Engineer: A lone arginine stands out among the helix and loop residues of this site on an antibiotic biosynthesis monooxygenase family protein from Actinomycetes. The target sequence is: MITLDGFDGALPLPAQLDALDIDQLGGAVTVVNVFVAPEGKKEEVVAAWTLDAKIMQAQQGYVRAQLYSAPGDSPVLVNVAVWESAAALATAINNIEFRQTLARYPDGTISHPQMVQPVAIPGVCGT

The starting antibody Fv is: VH: EVQLVESGGGLIQPGGSLRLSCAASGLTFSNDGLSWVRQAPGKGLEWVSVLWGSTYSKYAGSVKGRFTISRDNSKNTLYLQMNSLRAEDTAVYYCARNGDNREFDVWGQGTTVTVSS VL: DIQMTQSPSSLSASVGDRVTITCRASQSTSQLVNWYQQKPGKAPKLLIYAFNLLESGVPSRFSGSGSGTDFTLTISSLQPEDFATYYCQQDRVLIPPTFGPGTKVDIK

Modelled complex:
């Protein structure tokens, strides 16, 4: 069973969405989700993520996602997923097929999701 | 194994105040979502409040402005401060852990609050 | 907010019976419905989450089904320990969690 956990203050993604006035939040949102796989189970986490990703690809407002693997023997994977809006992300998280895929992650998988938006800094990085 | 134990219930007059405690064991207290859920005598369940982490709390409309949820990580204890109590706040108050799908997967045994003249 | 209703409000059944309890939501729950069992004087216990997934340690005689606004808890062969009150609950993100009023299952 996966443990869904947040960074600094431990807000899981549903709580992050609940904490916002999403009607007032403009623009696309990005979810950065850091996984820590149980020992020897990194490939199983990739397989579970692949099921999640296929379901999420079909949702209204999905833009793109990329799964990254830390090189070497590290158990770390990072998903970066972009959604058109926080409302679209909330609808996708309420999708029952997605909710049921959480049970497919190996026991002891840790997930650290954080919803973010770009900071535009002229001459450095964009929107 | 996660265990939740509530305390602090009692008899109080309308307009009074009461503080409930929920002692937690077997969990990483700072990261879990913890809720209060109440049950009036002979009635069903009503969600009251949730605290996630140290900074995010939310309240049912019926208690917003009167109840405050908080925690003390050094004691692994969740609190519910109840002010301006009304007769309709009479209930058994349960502490419950929120699971990954927001289901309530662990419950305490409850503490009883009675608000009457 | 989403209101949840249940039917029947109570029923009488014998050990070995098949029992069906219905839960109806005032609007779509996106199938995010959980089921709880509560015995007198005890805390509720989670049985089913995500409408049809069985919580660890719950007997396989319990099952959930449903779609749209209508959801069902089924006990395939009622056992003596199953006499209790059963609650449904929706937990969509952005909406406060709400419970049904309960269905009491009594001995016939």
């Amino acid at each position: 069973m996966i443990t869904l956990d947040g960074f600094d203050g431990a807000l899981p993604l549903p709580a992050q969405l609940d904490a916002l006035d999403i009607d007032q939040l403009g623009g696309a949102v990005t979810v950065v989700n850091v996984f820590v796989a149980p020992e020897g189970k990194k490939e199983e986490v990739v397989a579970a993520w692949t099921l999640d990703a296929k379901i999420m690809q079909a949702q209204q407002g999905y833009v793109r996602a990329q799964l990254y693997s830390a090189p070497g023997d590290s158990p770390v994977l990072v998903n970066v997923a972009v959604w058109e809006s926080a409302a679209a992300l909330a609808t996708a998280i309420n999708n029952i097929e997605f909710r049921q895929t959480l049970a497919r992650y190996p026991d002891g998988t840790i997930s650290h999701p954080q919803m973010v938006q770009p900071v535009a800094i002229p001459g450095v990085c964009g929107t | 194994e996660v265990q939740l134990v509530e305390s602090g219930g009692g008899l109080i007059q309308p307009g009074g105040s009461l503080r409930l405690s929920c002692a937690a064991s077997g969990l990483t207290f700072s990261n879990d979502g913890l809720s209060w859920v109440r049950q009036a005598p002979g009635k069903g369940l009503e969600w009251v409040s949730v605290l996630w982490g140290s900074t995010y709390s939310k309240y049912a409309g019926s208690v917003k402005g009167r109840f405050t949820i908080s925690r003390d990580n050094s004691k692994n204890t969740l609190y519910l401060q109840m002010n301006s109590l009304r007769a309709e706040d009479t209930a058994v108050y349960y502490c419950a852990r929120n699971g990954d799908n927001r289901e309530f997967d662990v419950w305490g045994q409850g503490t009883t609050v009675t608000v009457s003249s | 907010d989403i209101q949840m209703t249940q039917s029947p409000s109570s029923l009488s059944a014998s050990v070995g019976d098949r029992v069906t309890i219905t839960c109806r939501a005032s609007q779509s729950t996106s199938q995010l419905v959980n089921w709880y069992q509560q015995k007198p004087g005890k805390a509720p216990k989670l049985l089913i989450y995500a409408f049809n997934l069985l919580e660890s340690g719950v007997p396989s005689r319990f099952s959930g089904s449903g779609s749209g606004t209508d959801f069902t808890l089924t006990i395939s062969s009622l056992q003596p320990e199953d006499f209790a009150t059963y609650y449904c609950q929706q937990d969509r993100v952005l909406i406060p969690p709400t419970f049904g009023p309960g269905t009491k299952v009594d001995i016939k």

Analyst: Every structure, and every gain, loss or tie, is a computational estimate rather than a measurement. Numbering is sequential along each chain. H: and L: mark the binder's heavy and light chains, and target residues, like that arginine, R99, have no prefix. The reference is the best design so far.

Engineer: H:S30 in CDR-H1 has no stable target contact. Suppose H:S30G were present. Would binding suffer?

Analyst: No, it is predicted to be about as good, so the reference stays. Glycine makes no contact either, though L:D91 gains a salt bridge with R99.

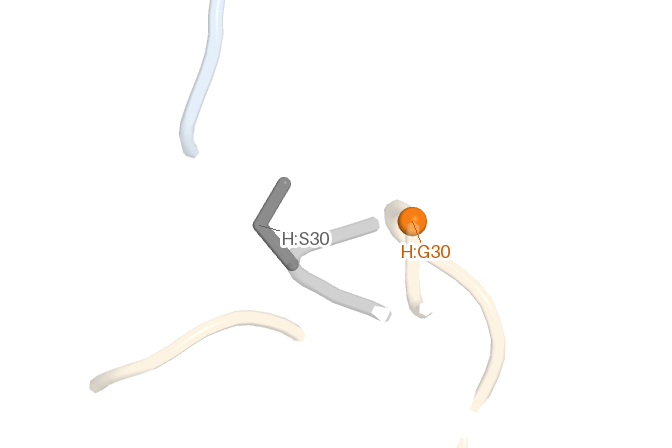
H:S30G, with no target residue near enough to draw; close-ups show old side chains gray, new ones orange and target residues blue. Here and below, any dashes link polar atoms that lie close in one sampled model; the text goes by what most predictions agree on, which may be fewer bonds.

Engineer: L:F51 in CDR-L2 rests against I96. Is L:F51L a gain-of-affinity change?

Analyst: Yes, predicted affinity improves, making this the reference. Leucine keeps the contact, and L:L32 now reaches I96 too. The smaller hydrophobic side chain may let both settle around it.

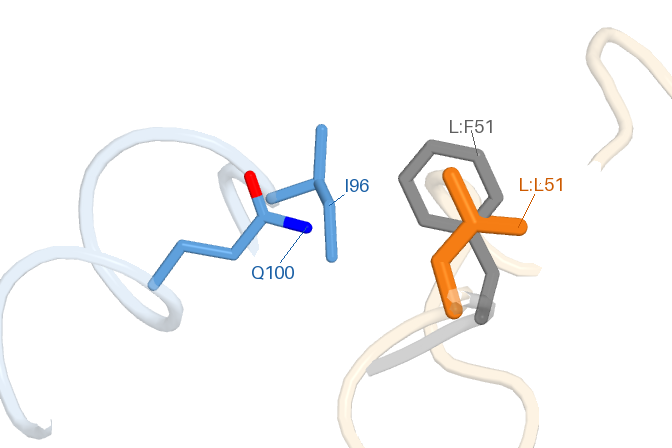
L:F51L beside I96 and Q100.

Engineer: H:N101 hydrogen-bonds to R99 and L:N52 to Q100. L:L32 touches N94, I96 and R99, while L:V93 touches P14, L17 and I93. Weaker or stronger with H:N101T, L:L32Y, L:N52D and L:V93I?

Analyst: Much weaker, by prediction. No reliable binding pose emerges, so the contacts cannot identify a cause.

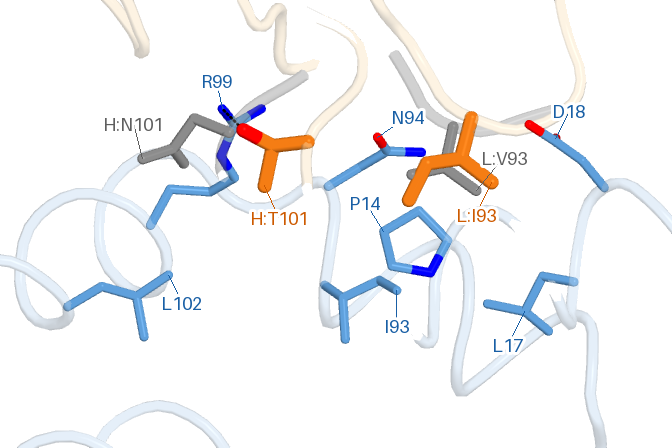
L:V93I and H:N101T with P14, L17, I93, N94 and R99.

Engineer: L:S30 in CDR-L1 lies against N94. Briefly: L:S30N and binding?

Analyst: Little predicted effect, so it is not kept. Asparagine only grazes N94 and I96.

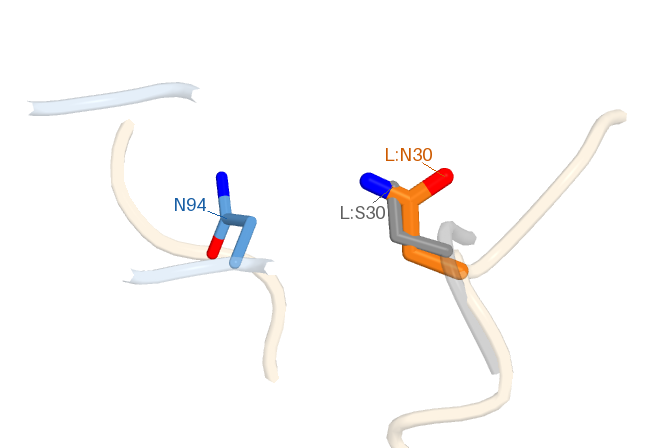
L:S30N beside N94.

Engineer: H:Y56 in CDR-H2 covers L11 and A19, and L:L53 meets Q100. With H:Y56M and L:L53Q, would the binder be poorer?

Analyst: Yes, it is predicted to be poorer. Both replacements keep the same neighbors, so the contacts leave the loss unexplained.

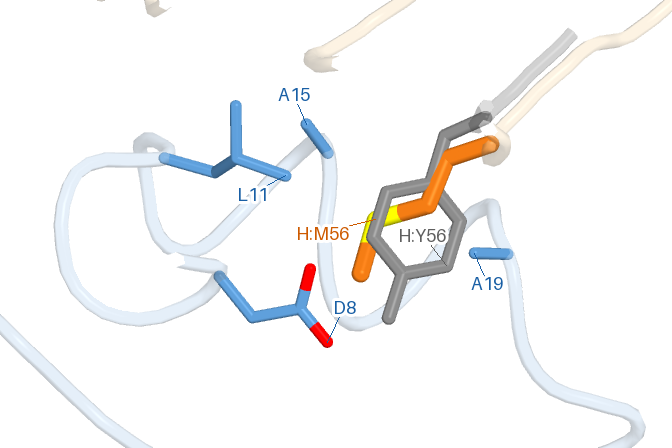
H:Y56M near D8, L11, A15 and A19.

Engineer: L:S30 touches N94. L:V93 in CDR-L3 sits against P14, L17 and I93, its backbone bonded to N94. Do L:S30T and L:V93D gain affinity?

Analyst: No, they reduce predicted affinity. Threonine brushes N94 and I96. Aspartate touches P14 and N94 but loses L17, I93 and the backbone bond. D18 gains a bond from H:Y56 but loses those from H:R102 and L:L94. Charge probably suits this hydrophobic patch badly, though the two changes aren't separated.

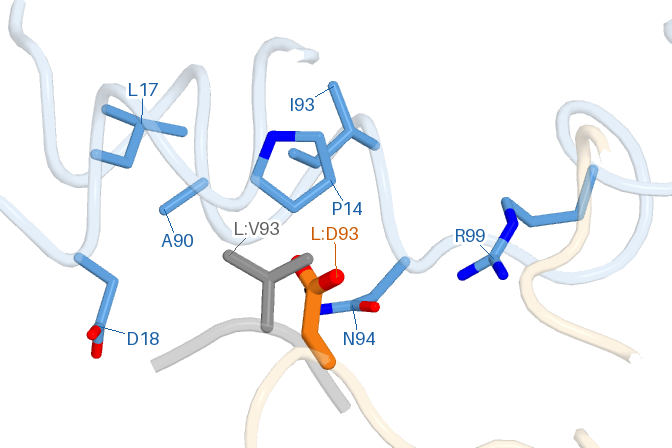
L:V93D among P14, L17, D18, I93 and N94.

Engineer: H:D100 in CDR-H3 only skims L102, and L:D91 skims R99. Weaker or stronger with H:D100F and L:D91S?

Analyst: Stronger in the prediction, and both enter the reference. Phenylalanine nestles against P14, I93, F98, R99 and L102, with a backbone bond to R99, while serine stays marginal. H:Y56 gains a bond to D18, and H:R102 loses its salt bridge there. Filling a largely nonpolar pocket plausibly helps, but neither change appears alone.

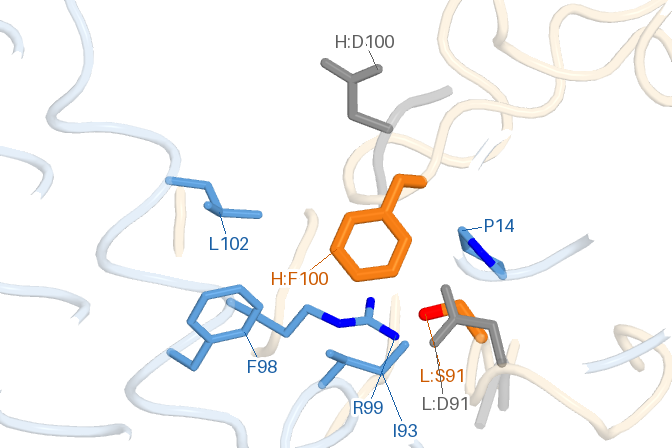
H:D100F and L:D91S with P14, I93, F98, R99 and L102.

Engineer: H:N31 touches P12, and H:Y56 covers L11 and A19 while hydrogen-bonding to D18. L:L51 now just grazes I96 and Q100, and L:L94 meets L17 and D18. Briefly: H:N31D, H:Y56E, L:L51Y and L:L94V?

Analyst: They impair predicted binding. Aspartate hardly reaches P12, and glutamate loses D18. Tyrosine contacts I96, while valine loses L17 but makes a backbone bond to D18. Placing an acid near D18 is one possible cause among several.

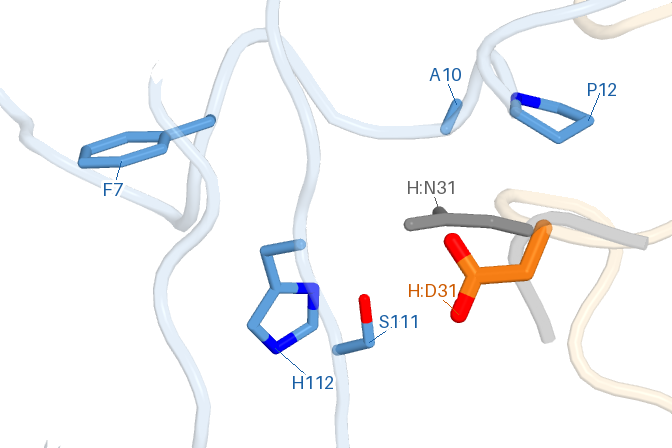
H:N31D near F7, A10 and P12.

Engineer: H:S54 has no lasting contact, and L:Q31 leans on I96. Suppose we had H:S54R and L:Q31G. A poorer binder?

Analyst: No, predicted binding is about the same, and the reference stands. Arginine finds no partner and glycine scarcely reaches I96, suggesting that the glutamine's contact matters little.

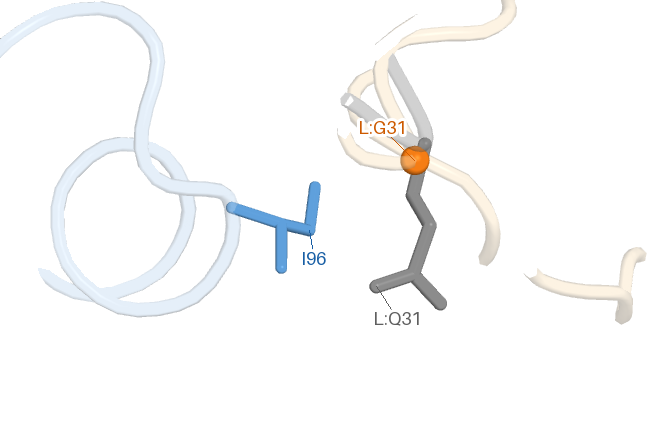
L:Q31G beside I96.

Engineer: H:F29 makes no steady contact, and H:Y56 holds L11, D18 and A19. L:L32 spans N94, I96 and R99, and L:L53 meets Q100. Does affinity rise with H:F29M, H:Y56R, L:L32S and L:L53I?

Analyst: No, predicted affinity falls sharply. Methionine stays out of contact, and isoleucine keeps Q100. Arginine forms a salt bridge with D8 but loses L11 and D18, while serine trades leucine's packing for a hydrogen bond to R99. The new polar links apparently cannot replace what is lost.

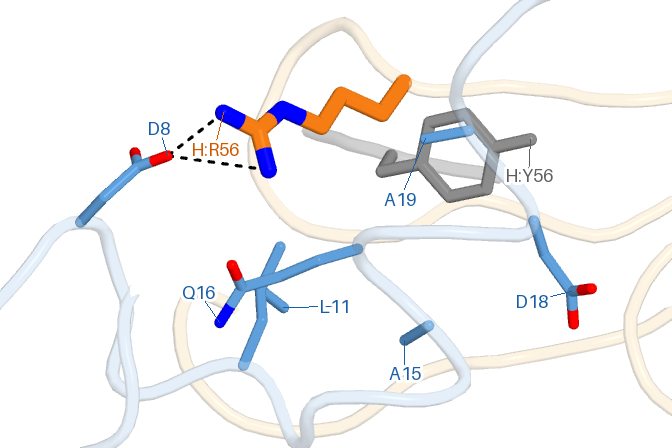
H:Y56R near D8, L11, D18 and A19.

Engineer: L:N52 hydrogen-bonds to Q100, and L:R92 lies along N94. Weaker or stronger with L:N52H and L:R92T?

Analyst: The prediction is far weaker. Histidine keeps the bond and presses on Q100, while threonine nearly loses N94. H:N31 loses P12, and H:N101 loses a bond to R99. These modest shifts don't account for so large a drop.

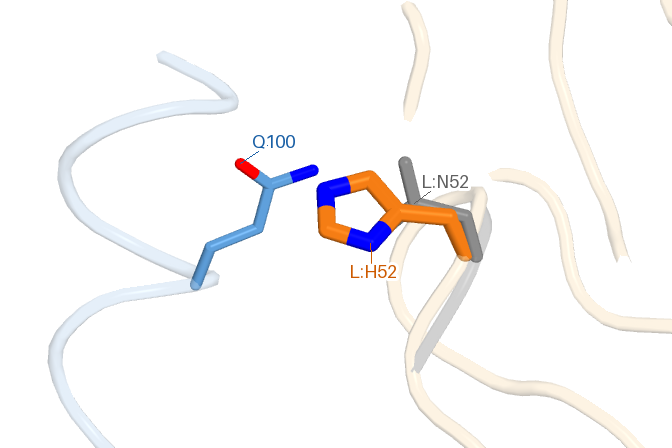
L:N52H beside Q100.

Engineer: L:S30 and L:R92 both touch N94. Briefly: L:S30N with L:R92I?

Analyst: They improve predicted binding and join the reference. Asparagine hydrogen-bonds to the N94 backbone, isoleucine only brushes N94, and the L:S91 backbone bonds to R99. L:S30N alone was neutral in an earlier reference, so any benefit from it probably depends on its surroundings.

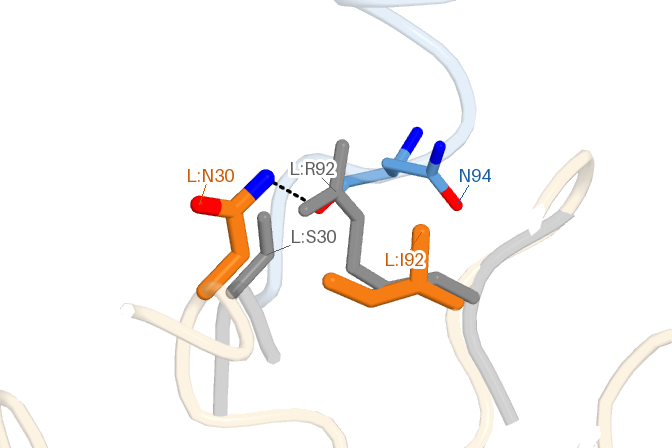
L:S30N and L:R92I beside N94.

Engineer: H:S30 and L:T29 lack stable contacts, H:W52 covers P12 and A15, and L:S91 has that backbone bond. Would H:S30I, H:W52Y, L:T29V and L:S91D make a poorer binder?

Analyst: No, a better one by prediction, and all carry forward. Isoleucine and valine stay clear of the target, and tyrosine keeps P12 and A15. The restored aspartate adds a salt bridge with R99, and H:N101 regains a bond there. That charge pairing may help, although no change is isolated.

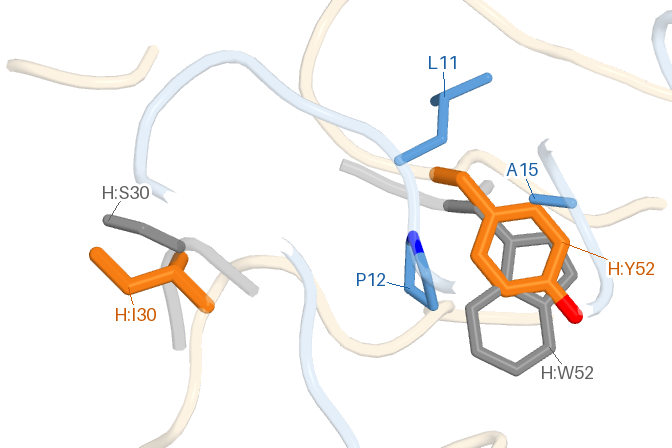
H:W52Y and H:S30I, with L11, P12 and A15.

Engineer: H:Y52 covers P12 and A15, and H:Y56 holds L11, D18 and A19. Are H:Y52R and H:Y56R a gain-of-affinity pair?

Analyst: No, they greatly reduce predicted affinity. H:R52 keeps only A15, and H:R56 keeps L11 and A19 but loses D18. Flexible, charged side chains likely fit this mostly nonpolar surface less well than rings.

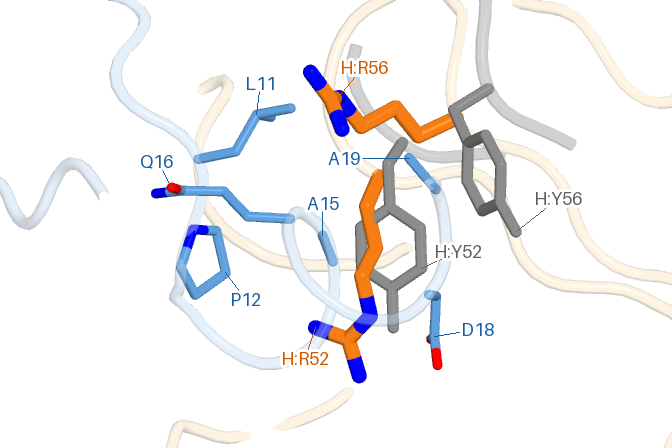
H:Y52R and H:Y56R near L11, P12, A15, D18 and A19.

Engineer: In this reference, H:S54 still lacks a partner and L:Q31 still touches I96. Weaker or stronger with H:S54R and L:Q31G?

Analyst: Neither, in the prediction, so they are left out. Again arginine makes no steady contact and glycine just grazes I96.

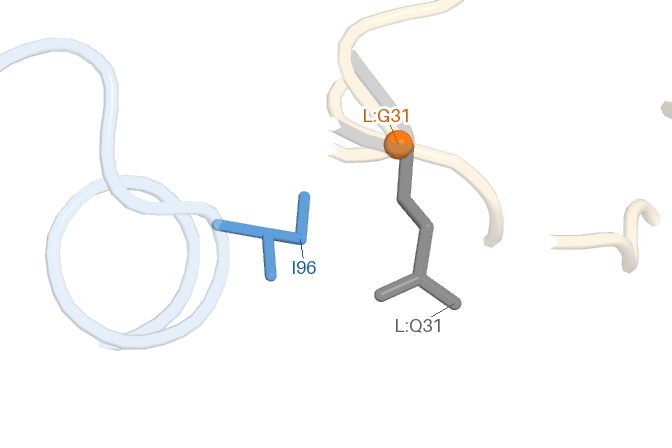
L:Q31G next to I96.

Engineer: L:V33 in CDR-L1 has no stable target contact. Briefly: L:V33I and binding?

Analyst: Essentially no predicted effect, and the reference stays. Isoleucine doesn't engage the target either, which probably explains the tie.

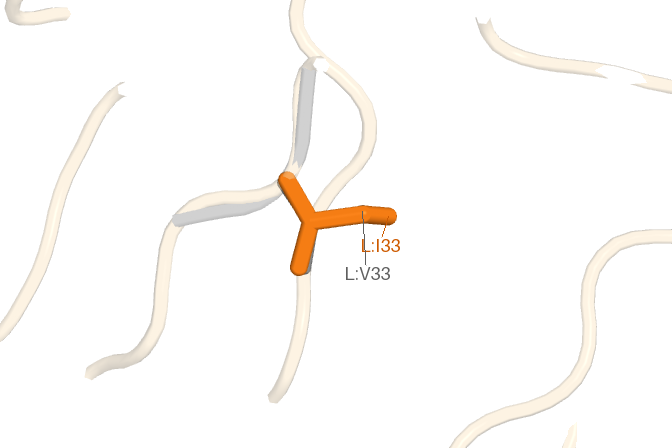
L:V33I, with no target residue close enough to show.

Engineer: Which design is best overall?

Analyst: The current reference, predicted to bind far better than the start, with a confidently modelled interface. It carries H:S30I, H:W52Y, H:D100F, L:T29V, L:S30N, L:F51L and L:R92I. Its sequence is: VH: EVQLVESGGGLIQPGGSLRLSCAASGLTFINDGLSWVRQAPGKGLEWVSVLYGSTYSKYAGSVKGRFTISRDNSKNTLYLQMNSLRAEDTAVYYCARNGFNREFDVWGQGTTVTVSS VL: DIQMTQSPSSLSASVGDRVTITCRASQSVNQLVNWYQQKPGKAPKLLIYALNLLESGVPSRFSGSGSGTDFTLTISSLQPEDFATYYCQQDIVLIPPTFGPGTKVDIK

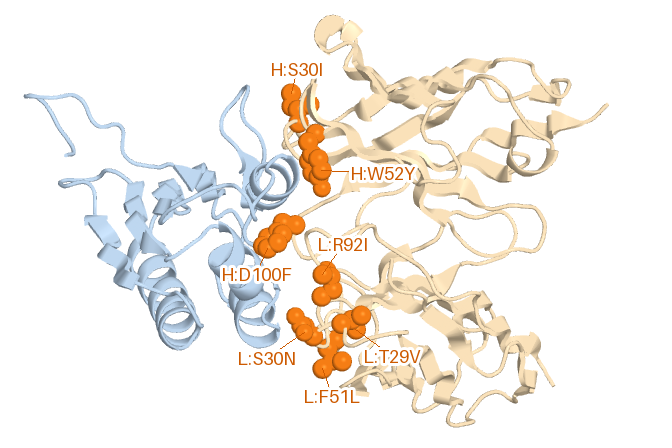
The final complex, target pale blue and binder pale orange, with side chains that differ from the start as orange spheres.

Engineer: What does this target want from a binder?

Analyst: The predictions favor nonpolar packing edged by polar bonds. That means an aromatic H:F100 against P14, F98, R99 and L102, and rings at H:52 and H:56 over L11, P12, A15 and A19, with H:Y56 also bonding to D18. Aliphatic L:L32 covers I96, L:V93 meets P14 and I93, and L:L94 meets L17. Around these, acidic L:D91 and the amide of H:N101 engage R99, L:N30 bonds to the N94 backbone, and L:N52 bonds to Q100.

The predictions disfavor mutants that replace H:Y56, put charge at H:52 or L:93, or swap L:L32 for serine, though those changes always come with others. A new salt bridge or hydrogen bond is no guarantee of a predicted gain when packing is given up for it.